The target was a Zn(2+)-responsive transcriptional regulator from Gammaproteobacteria.

Target sequence: MYKIGELAKLSGLTVETLHFYERKGLLVPTARGENLYRMYSKQDLARLRFIQRAKQAGLSIKDILELLTLREHAETASCNDVSNVVGQKLAKVQQQLAELKAFETTLKTLHDACCGGEESARSCSILKALDDAIE

Starting antibody Fv, numbered sequentially along each chain: VH: EVQLVQSGAEVKKPGESLKISCKGSGYTSTYLYIGWVRQMPGKGLEWMGDILVHYDLAYYSEKFKVQVTISADKSISTAYLQWSSLKASDTAMYYCARADQLEVFAYDYWGQGTLVTVSS VL: DIVMTQTPLSLSVTPGQPASISCRSSQSLLNDFGLESLHWYLQKPGQSPQLLIYEASNRFEGVPDRFSGSGSGTDFTLKISRVEAEDVGVYYCMQDLSRPPTFGQGTKVEIK

The predicted pose of the binder on its target:
């Protein structure tokens, strides 16, 4: 069991960010300690890691909460309904991946165009390639 | 259609207890907040507290923390606001509001209000 | 607590004219996801509050497009492009970045 300060240190997040996550329902304390401190588990740490990965993949707070609450929704939804929710999130992640792959290609082309040297940046082949790529 | 229906107006004397209700319909999820907001006569809105229904976790403004209790019965989709001992200064309109899975959990649907009058 | 300050506190508007309400917070309302935790509500006479704008600039379902919100950080604005008789009431901004959520004092809008 962790206090909020320990959880912040382990997750690399600030206490203020953890309080915001609690306000939005992304993080829920597991138990209270004897001094009314909110207590958290290893499962809460794993939940925070999931939230951070999903955020980095471009998912919104709503997207993440829908994923975190799938079990609750399963009692009132068909298997197809649950699959559609997950499919929508998958499509968002796939789109972000494709965009990153495309821009990776652009940056690699620019980097490979570098002639290397101490010449003025004005004559640099990378800047010319960038001008050509902005079409 | 999402609706929040509150219990009817109350006329009470100082020192009496009171429990008012807020019944939700048109949704099945319990992963939501029901908040309570006070509006004193001729005044603005004050957040009193809310309850995360699924986990039965109530949160309070420091001003109201020892004065009221917020609870919920998710089996009947109902939240409650209660006082153990009313004061004349508790005369106000009380609203419930929910925050569900909108993009930022804004209070999107509100009850009609419960007028509480406390006078001797 | 985050203090929310609205200006003006009262506004009389000729029908069909624009109106603008300012809301200022004592600290930034930008959350960890890059969104503004600022919402606008209208309380019409004798009614409960209703959501108009969430996250500074998003119109809630069913809200007319003459309502728009803008701003970031600590300064936010609600605009009504052409005020109609049904727009009379008290407008509140509210933050929910941190507990407790807090409201502005309200801006009463009346028709001249």
């Amino acid at each position: 069991m962790y206090k909020i300060g320990e959880l912040a240190k382990l997750s690399g997040l600030t206490v203020e960010t953890l309080h915001f996550y609690e306000r939005k329902g992304l993080l829920v304390p597991t138990a209270r300690g004897e001094n009314l401190y909110r207590m958290y588990s290893k499962q809460d740490l794993a939940r925070l890691r999931f939230i951070q990965r999903a955020k980095q993949a471009g998912l919104s707070i709503k997207d993440i909460l829908e994923l975190l609450t799938l079990r609750e929704h399963a009692e009132t939804a068909s298997c197809n309904d649950v699959s559609n929710v997950v499919g929508q999130k998958l499509a968002k992640v796939q789109q972000q991946l494709a965009e990153l792959k495309a821009f990776e290609t652009t940056l690699k082309t620019l980097h490979d165009a570098c002639c290397g040297g101490e010449e003025s940046a004005r004559s640099c082949s990378i800047l010319k390639a960038l001008d050509d790529a902005i079409e | 259609e999402v609706q929040l229906v509150q219990s009817g107006a109350e006329v009470k004397k100082p020192g009496e207890s009171l429990k008012i209700s807020c019944k939700g319909s048109g949704y099945t999820s319990t992963y939501l907040y029901i908040g309570w907001v006070r509006q004193m006569p001729g005044k603005g809105l004050e957040w009193m507290g809310d309850i995360l229904v699924h986990y039965d976790l109530a949160y309070y403004s420091e001003k109201f923390k020892v004065q009221v209790t917020i609870s919920a019965d998710k089996s009947i989709s109902t939240a409650y606001l209660q006082w153990s001992s009313l004061k004349a200064s508790d005369t106000a309109m009380y609203y419930c509001a929910r925050a569900d899975q909108l993009e930022v959990f804004a209070y999107d649907y509100w009850g009609q209000g419960t007028l509480v009058t406390v006078s001797s | 607590d985050i203090v929310m300050t609205q200006t003006p506190l009262s506004l009389s508007v000729t029908p069909g004219q624009p109106a603008s309400i300012s809301c200022r917070s004592s600290q930034s309302l930008l959350n960890d996801f890059g969104l503004e935790s600022l919402h606008w509500y209208l309380q019409k006479p004798g009614q409960s509050p209703q959501l108009l704008i969430y996250e500074a600039s998003n119109r809630f379902e069913g809200v007319p497009d003459r309502f728009s919100g803008s701003g970031s950080g600590t300064d936010f604005t609600l605009k009504i492009s052409r005020v109609e008789a049904e727009d009379v009431g008290v407008y509140y901004c509210m933050q929910d970045l941190s507990r407790p959520p807090t409201f502005g004092q309200g801006t009463k809008v009346e028709i001249k």

Every structure and binding effect described here was computed, not measured.

## Design 1: H:Q101->S

With H:Q101->S introduced in CDR-H3, predicted affinity held about steady. (H: and L: mark the binder's heavy and light chains; target residues have no prefix.) The glutamine had only grazed L65, whereas serine packed against it and hydrogen-bonded to the K24 backbone. Other packing appeared nearby, but H:Y33 lost its hydrogen bond to the R23 backbone, so gains and losses may have cancelled. The starting sequence remained the parent, the best design so far and the basis for the next substitution.

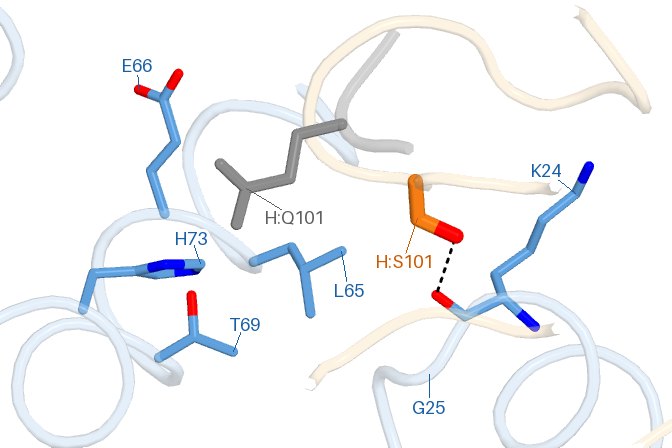
H:Q101->S near target K24 and L65, with the old side chain gray, the new one orange and target residues blue. Only one of the repeated predictions is pictured each time, with dashes for its possible hydrogen bonds; only those that persist from model to model count as bonds in the text.

## Design 2: H:Y31->F

The H:Y31->F variant's affinity was estimated to be close to the parent's. In CDR-H1, tyrosine had rested against T69, and phenylalanine reached E72 and H73 as well. An aromatic ring without the hydroxyl apparently sufficed in this background, but brought no advantage and was not kept.

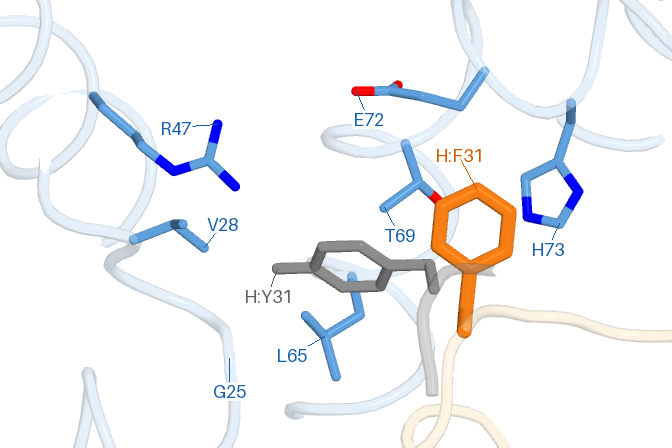
H:Y31->F with target T69, E72 and H73.

## Design 3: H:Y55->H

In predicted binding, the H:Y55->H variant was essentially unchanged. Histidine lay against the target loop residue V28, as the CDR-H2 tyrosine had, suggesting that a smaller ring could do the same job. Contacts gained elsewhere, including a salt bridge from L:D96 to R23, gave no evident benefit, and the parent stayed.

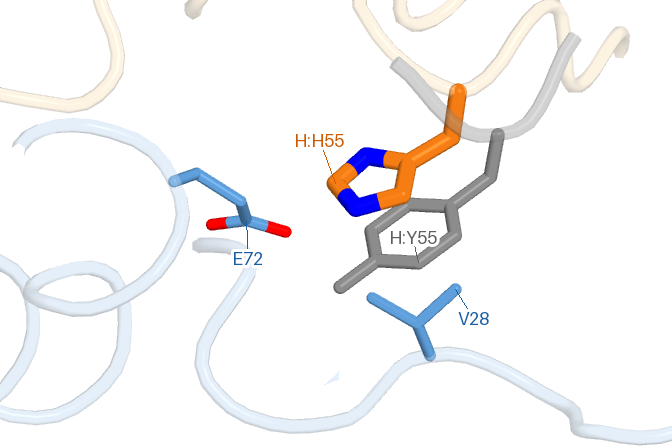
H:Y55->H beside target V28 and E72.

## Design 4: H:Y55->F/H:Y59->M

The CDR-H2 pair H:Y55->F/H:Y59->M seemed to hurt modelled binding severely. In the parent, H:Y55 packed against V28 and H:Y59 brushed P29. The variant could not be placed reliably on the target, so there were no new contacts to explain the loss. The earlier tolerance of histidine at H:55 cast some suspicion on H:Y59->M, but neither substitution was tested alone. Both were dropped.

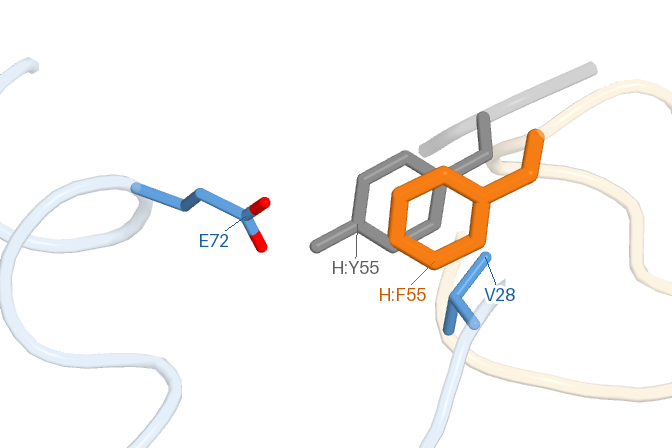
H:Y55->F, one of the two substitutions, with target V28 and E72.

## Design 5: L:R99->N

With L:R99->N introduced in CDR-L3, predicted affinity rose. The arginine had pressed against R23, putting two positive charges close together. Neutral asparagine hydrogen-bonded to R23 instead, and L:P101 gained packing against the same residue. Exchanging repulsion for a compatible polar contact was the likely benefit. This design became the parent.

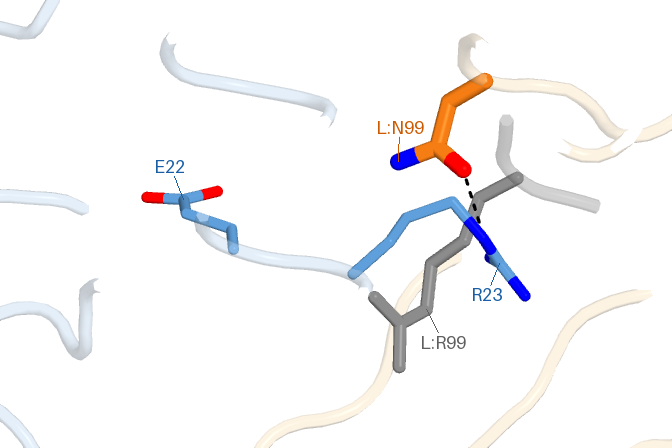
L:R99->N next to target E22 and R23.

## Design 6: H:Q101->A

The H:Q101->A variant's affinity was estimated to be similar to that of the new parent. There, the glutamine hydrogen-bonded to the K24 backbone, a reminder that a residue's contacts can shift after a substitution elsewhere. Alanine gave up that bond and only skimmed K24 and L65. Meanwhile H:Y31 traded packing on E72 for contacts with G25 and L65, perhaps compensating. The glutamine was retained.

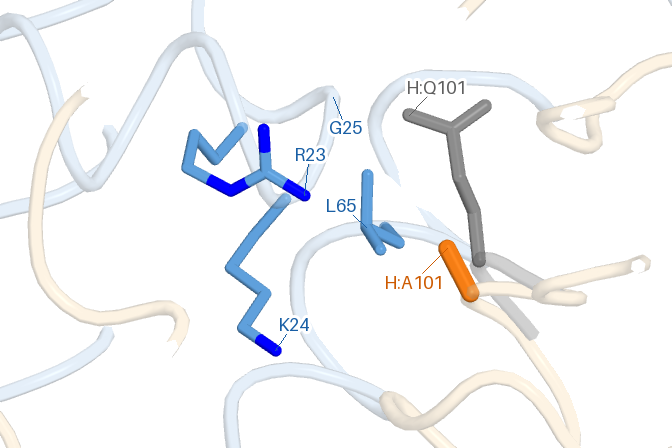
H:Q101->A with target K24, G25 and L65.

## Design 7: H:Y31->N

Binding-wise, the H:Y31->N variant was predicted to be impaired. The parent's tyrosine lay against the helical residues T69 and E72 and hydrogen-bonded to the latter. Asparagine made no lasting target contact, and the bond from H:Q101 to the K24 backbone also disappeared. Since phenylalanine had been tolerated earlier, the ring's reach and surface probably mattered more than a polar group. The tyrosine stayed.

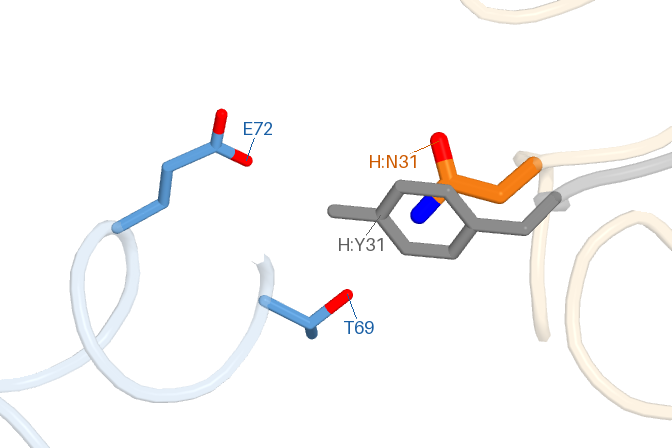
H:Y31->N with target T69 and E72.

## Design 8: H:Y33->T/H:Y55->V

Taken together, H:Y33->T/H:Y55->V seemed neutral for computed binding. In CDR-H1, H:Y33 had packed against R23 and hydrogen-bonded to the backbone of E22 and R23, while threonine scarcely reached R23. Valine at H:55 preserved the V28 contact. The lost hydrogen bonds may have been worth little, or a new backbone hydrogen bond between L:D96 and R23 may have offset them. Neither substitution was carried forward.

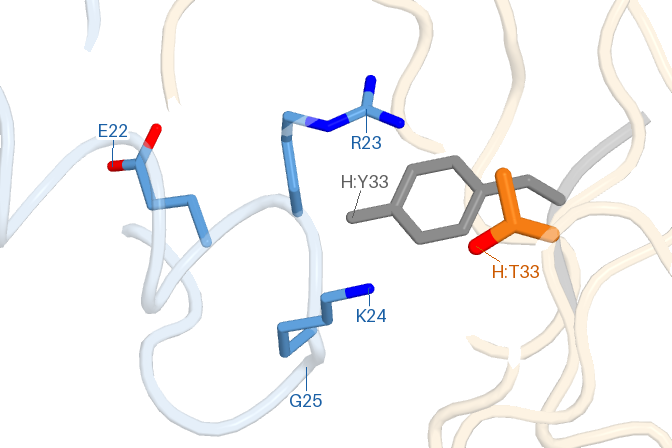
H:Y33->T, one half of the pair, near target E22 and R23.

## Design 9: H:Y33->F

With H:Y33->F in place, the binder's predicted affinity increased. Phenylalanine lost the same backbone hydrogen bonds as threonine, but stayed against R23 and added G25, while L:N99 also packed against R23. A hydroxyl must shed water to enter an interface, and its new bonds do not always repay that cost. Keeping the ring without the hydroxyl may explain why this design advanced where the threonine-containing pair only broke even. It became the parent.

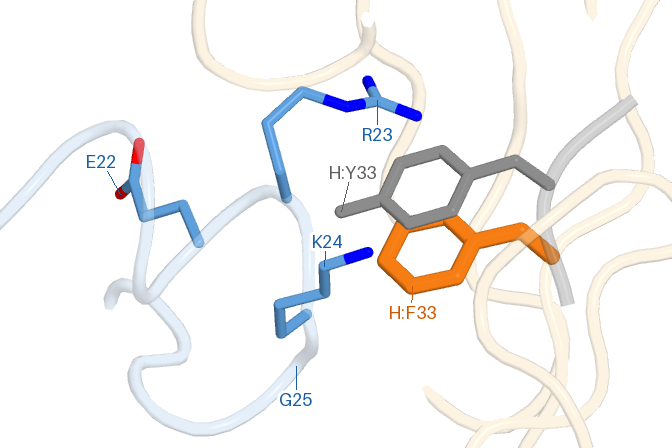
H:Y33->F alongside target E22, R23 and G25.

## Design 10: H:L57->V

The H:L57->V variant's affinity was estimated to be higher than the parent's. Leucine at this CDR-H2 position had contacted P29, and valine contacted both V28 and P29. Its shorter, beta-branched side chain plausibly fitted this nonpolar stretch of loop more closely. Although L:N99 lost its recent packing against R23, the design was carried forward as the parent.

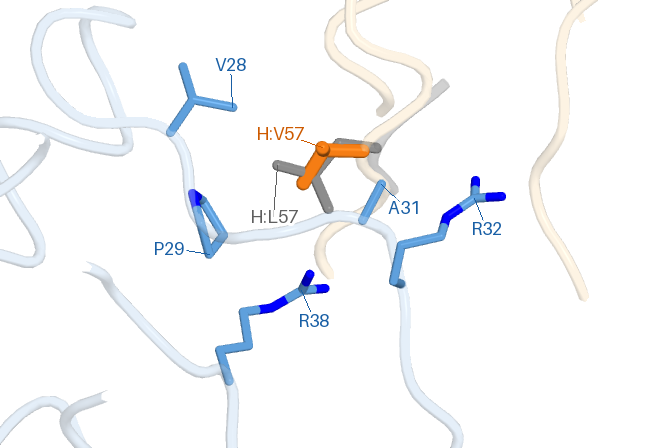
H:L57->V by target V28, P29 and R38.

## Design 11: H:D50->S/L:F33->N

In modelled binding, the H:D50->S/L:F33->N variant was greatly impaired. H:D50 in CDR-H2 had formed a salt bridge with R23, and L:F33 in CDR-L1 had nestled among Y21, K55, I61 and I64. No dependable bound arrangement emerged for the variant. Removing either the charge partner or the hydrophobic ring could have been costly, but their effects could not be separated. The parent was kept.

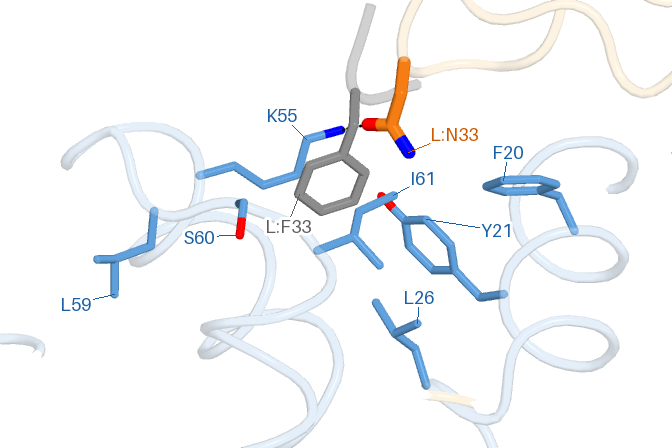
L:F33->N, one of the paired substitutions, among target Y21, K55 and I61.

## Design 12: L:N31->Q

On its own, L:N31->Q seemed to make little difference to predicted binding. Both amides rested against F20 from CDR-L1, suggesting room for an extra methylene but no reward for it. H:Q101 lost its bond to the K24 backbone without evident penalty. The asparagine stayed.

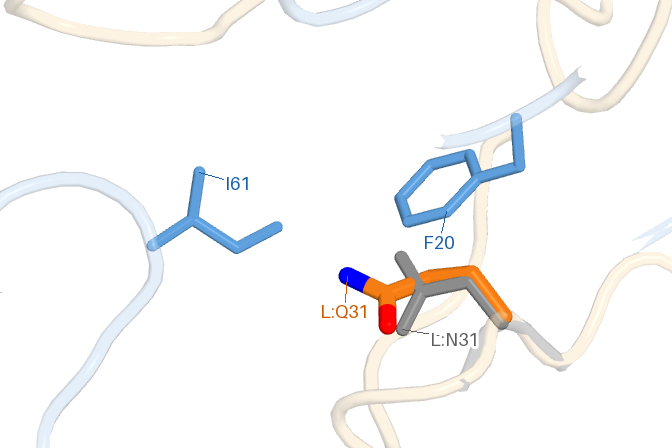
L:N31->Q with target F20 and I61.

## Design 13: H:T30->P/H:F105->G

With H:T30->P/H:F105->G introduced, predicted affinity went up. In CDR-H1, threonine had made no stable target contact, and proline just brushed T69. In CDR-H3, phenylalanine had packed against K24, I61, K62 and L65 and made a backbone hydrogen bond with K24, whereas glycine hardly met K24. H:Q101 also lost backbone bonds to K24 and G25, while H:Y31 shifted its packing from T69 to G25 and L65 and bonded to the L65 backbone.

With so much lost, the contacts did not readily explain the gain. Proline restricts a backbone and glycine frees one, so the loops may have settled differently, but neither could be credited alone. Both entered the parent.

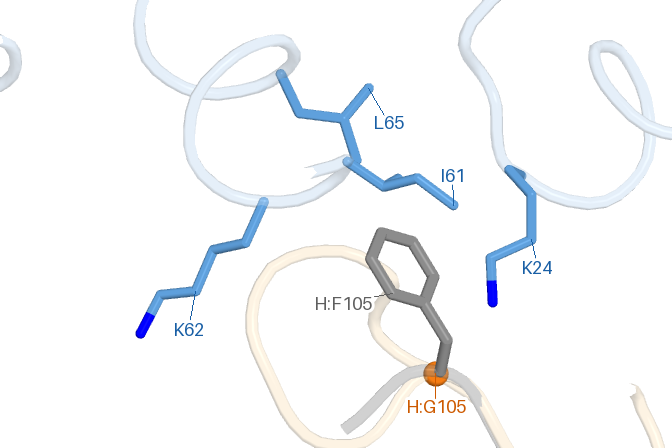
H:F105->G, one member of the pair, with target K24, I61, K62 and L65.

## Design 14: H:Y59->K/L:D32->K

The H:Y59->K/L:D32->K variant's affinity was estimated to be far below the parent's. Lysine at H:59 kept the tyrosine's packing against E22 and added a salt bridge to it, but sat near the positive R38. In CDR-L1, reversing the charge of L:D32 removed its salt bridge with K55 and its packing and hydrogen bond with Y21, though the backbone bond with K55 survived. The H:D50 salt bridge to R23 was among the losses elsewhere. Poorer charge matching was a plausible cause, with each lysine's share unresolved. Neither was kept.

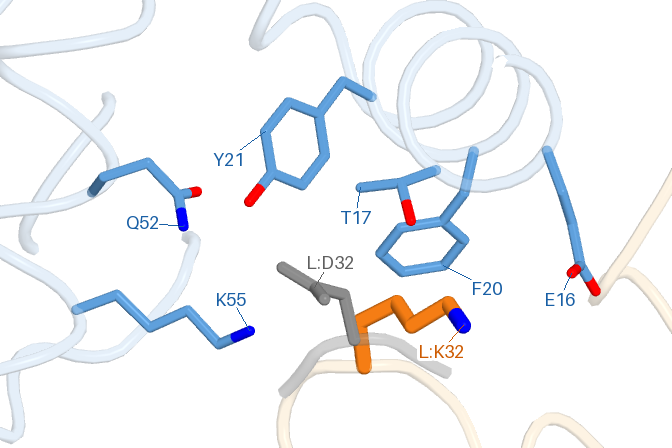
L:D32->K, one of the two substitutions, near target T17, F20, Y21 and K55.

## The resulting design and the target's preferences

Design 13 was the best overall, with predicted binding far better than that of the starting sequence. It carried H:T30->P/H:Y33->F/H:L57->V/H:F105->G/L:R99->N.

Final sequence: VH: EVQLVQSGAEVKKPGESLKISCKGSGYTSPYLFIGWVRQMPGKGLEWMGDILVHYDVAYYSEKFKVQVTISADKSISTAYLQWSSLKASDTAMYYCARADQLEVGAYDYWGQGTLVTVSS VL: DIVMTQTPLSLSVTPGQPASISCRSSQSLLNDFGLESLHWYLQKPGQSPQLLIYEASNRFEGVPDRFSGSGSGTDFTLKISRVEAEDVGVYYCMQDLSNPPTFGQGTKVEIK

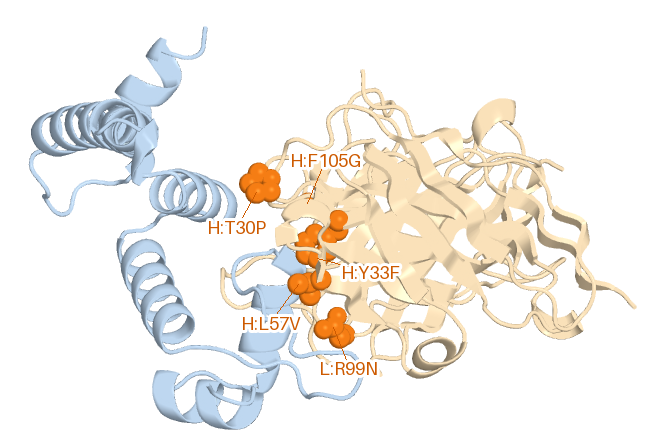
The whole final complex, with the target pale blue, the binder pale orange and side chains that differ from the start as orange spheres.

Around the target's R23, the predictions favored a neutral hydrogen-bonding side chain at L:99 and phenylalanine at H:33, alongside the acidic H:D50. In CDR-L1, the best design retained an acid at L:32 to meet K55 and Y21, and a hydrophobic ring at L:33 among Y21, L26, I61 and I64. Support for keeping H:D50, L:D32 and L:F33, as well as H:Y59 against E22, came only from contacts and paired substitutions.

Elsewhere, the predictions favored an aromatic ring at H:31 to reach the helix bearing L65 and T69, a compact valine at H:57 against the P29 loop, and proline at H:30 together with glycine at H:105. H:101 and L:31 tolerated the alternatives tried, and H:55 accepted histidine or, in a pair, valine. The changes to avoid were a positive charge beside R23, a short polar residue at H:31, and combinations that removed the salt-bridging acids, the L:33 ring or the H:59 tyrosine.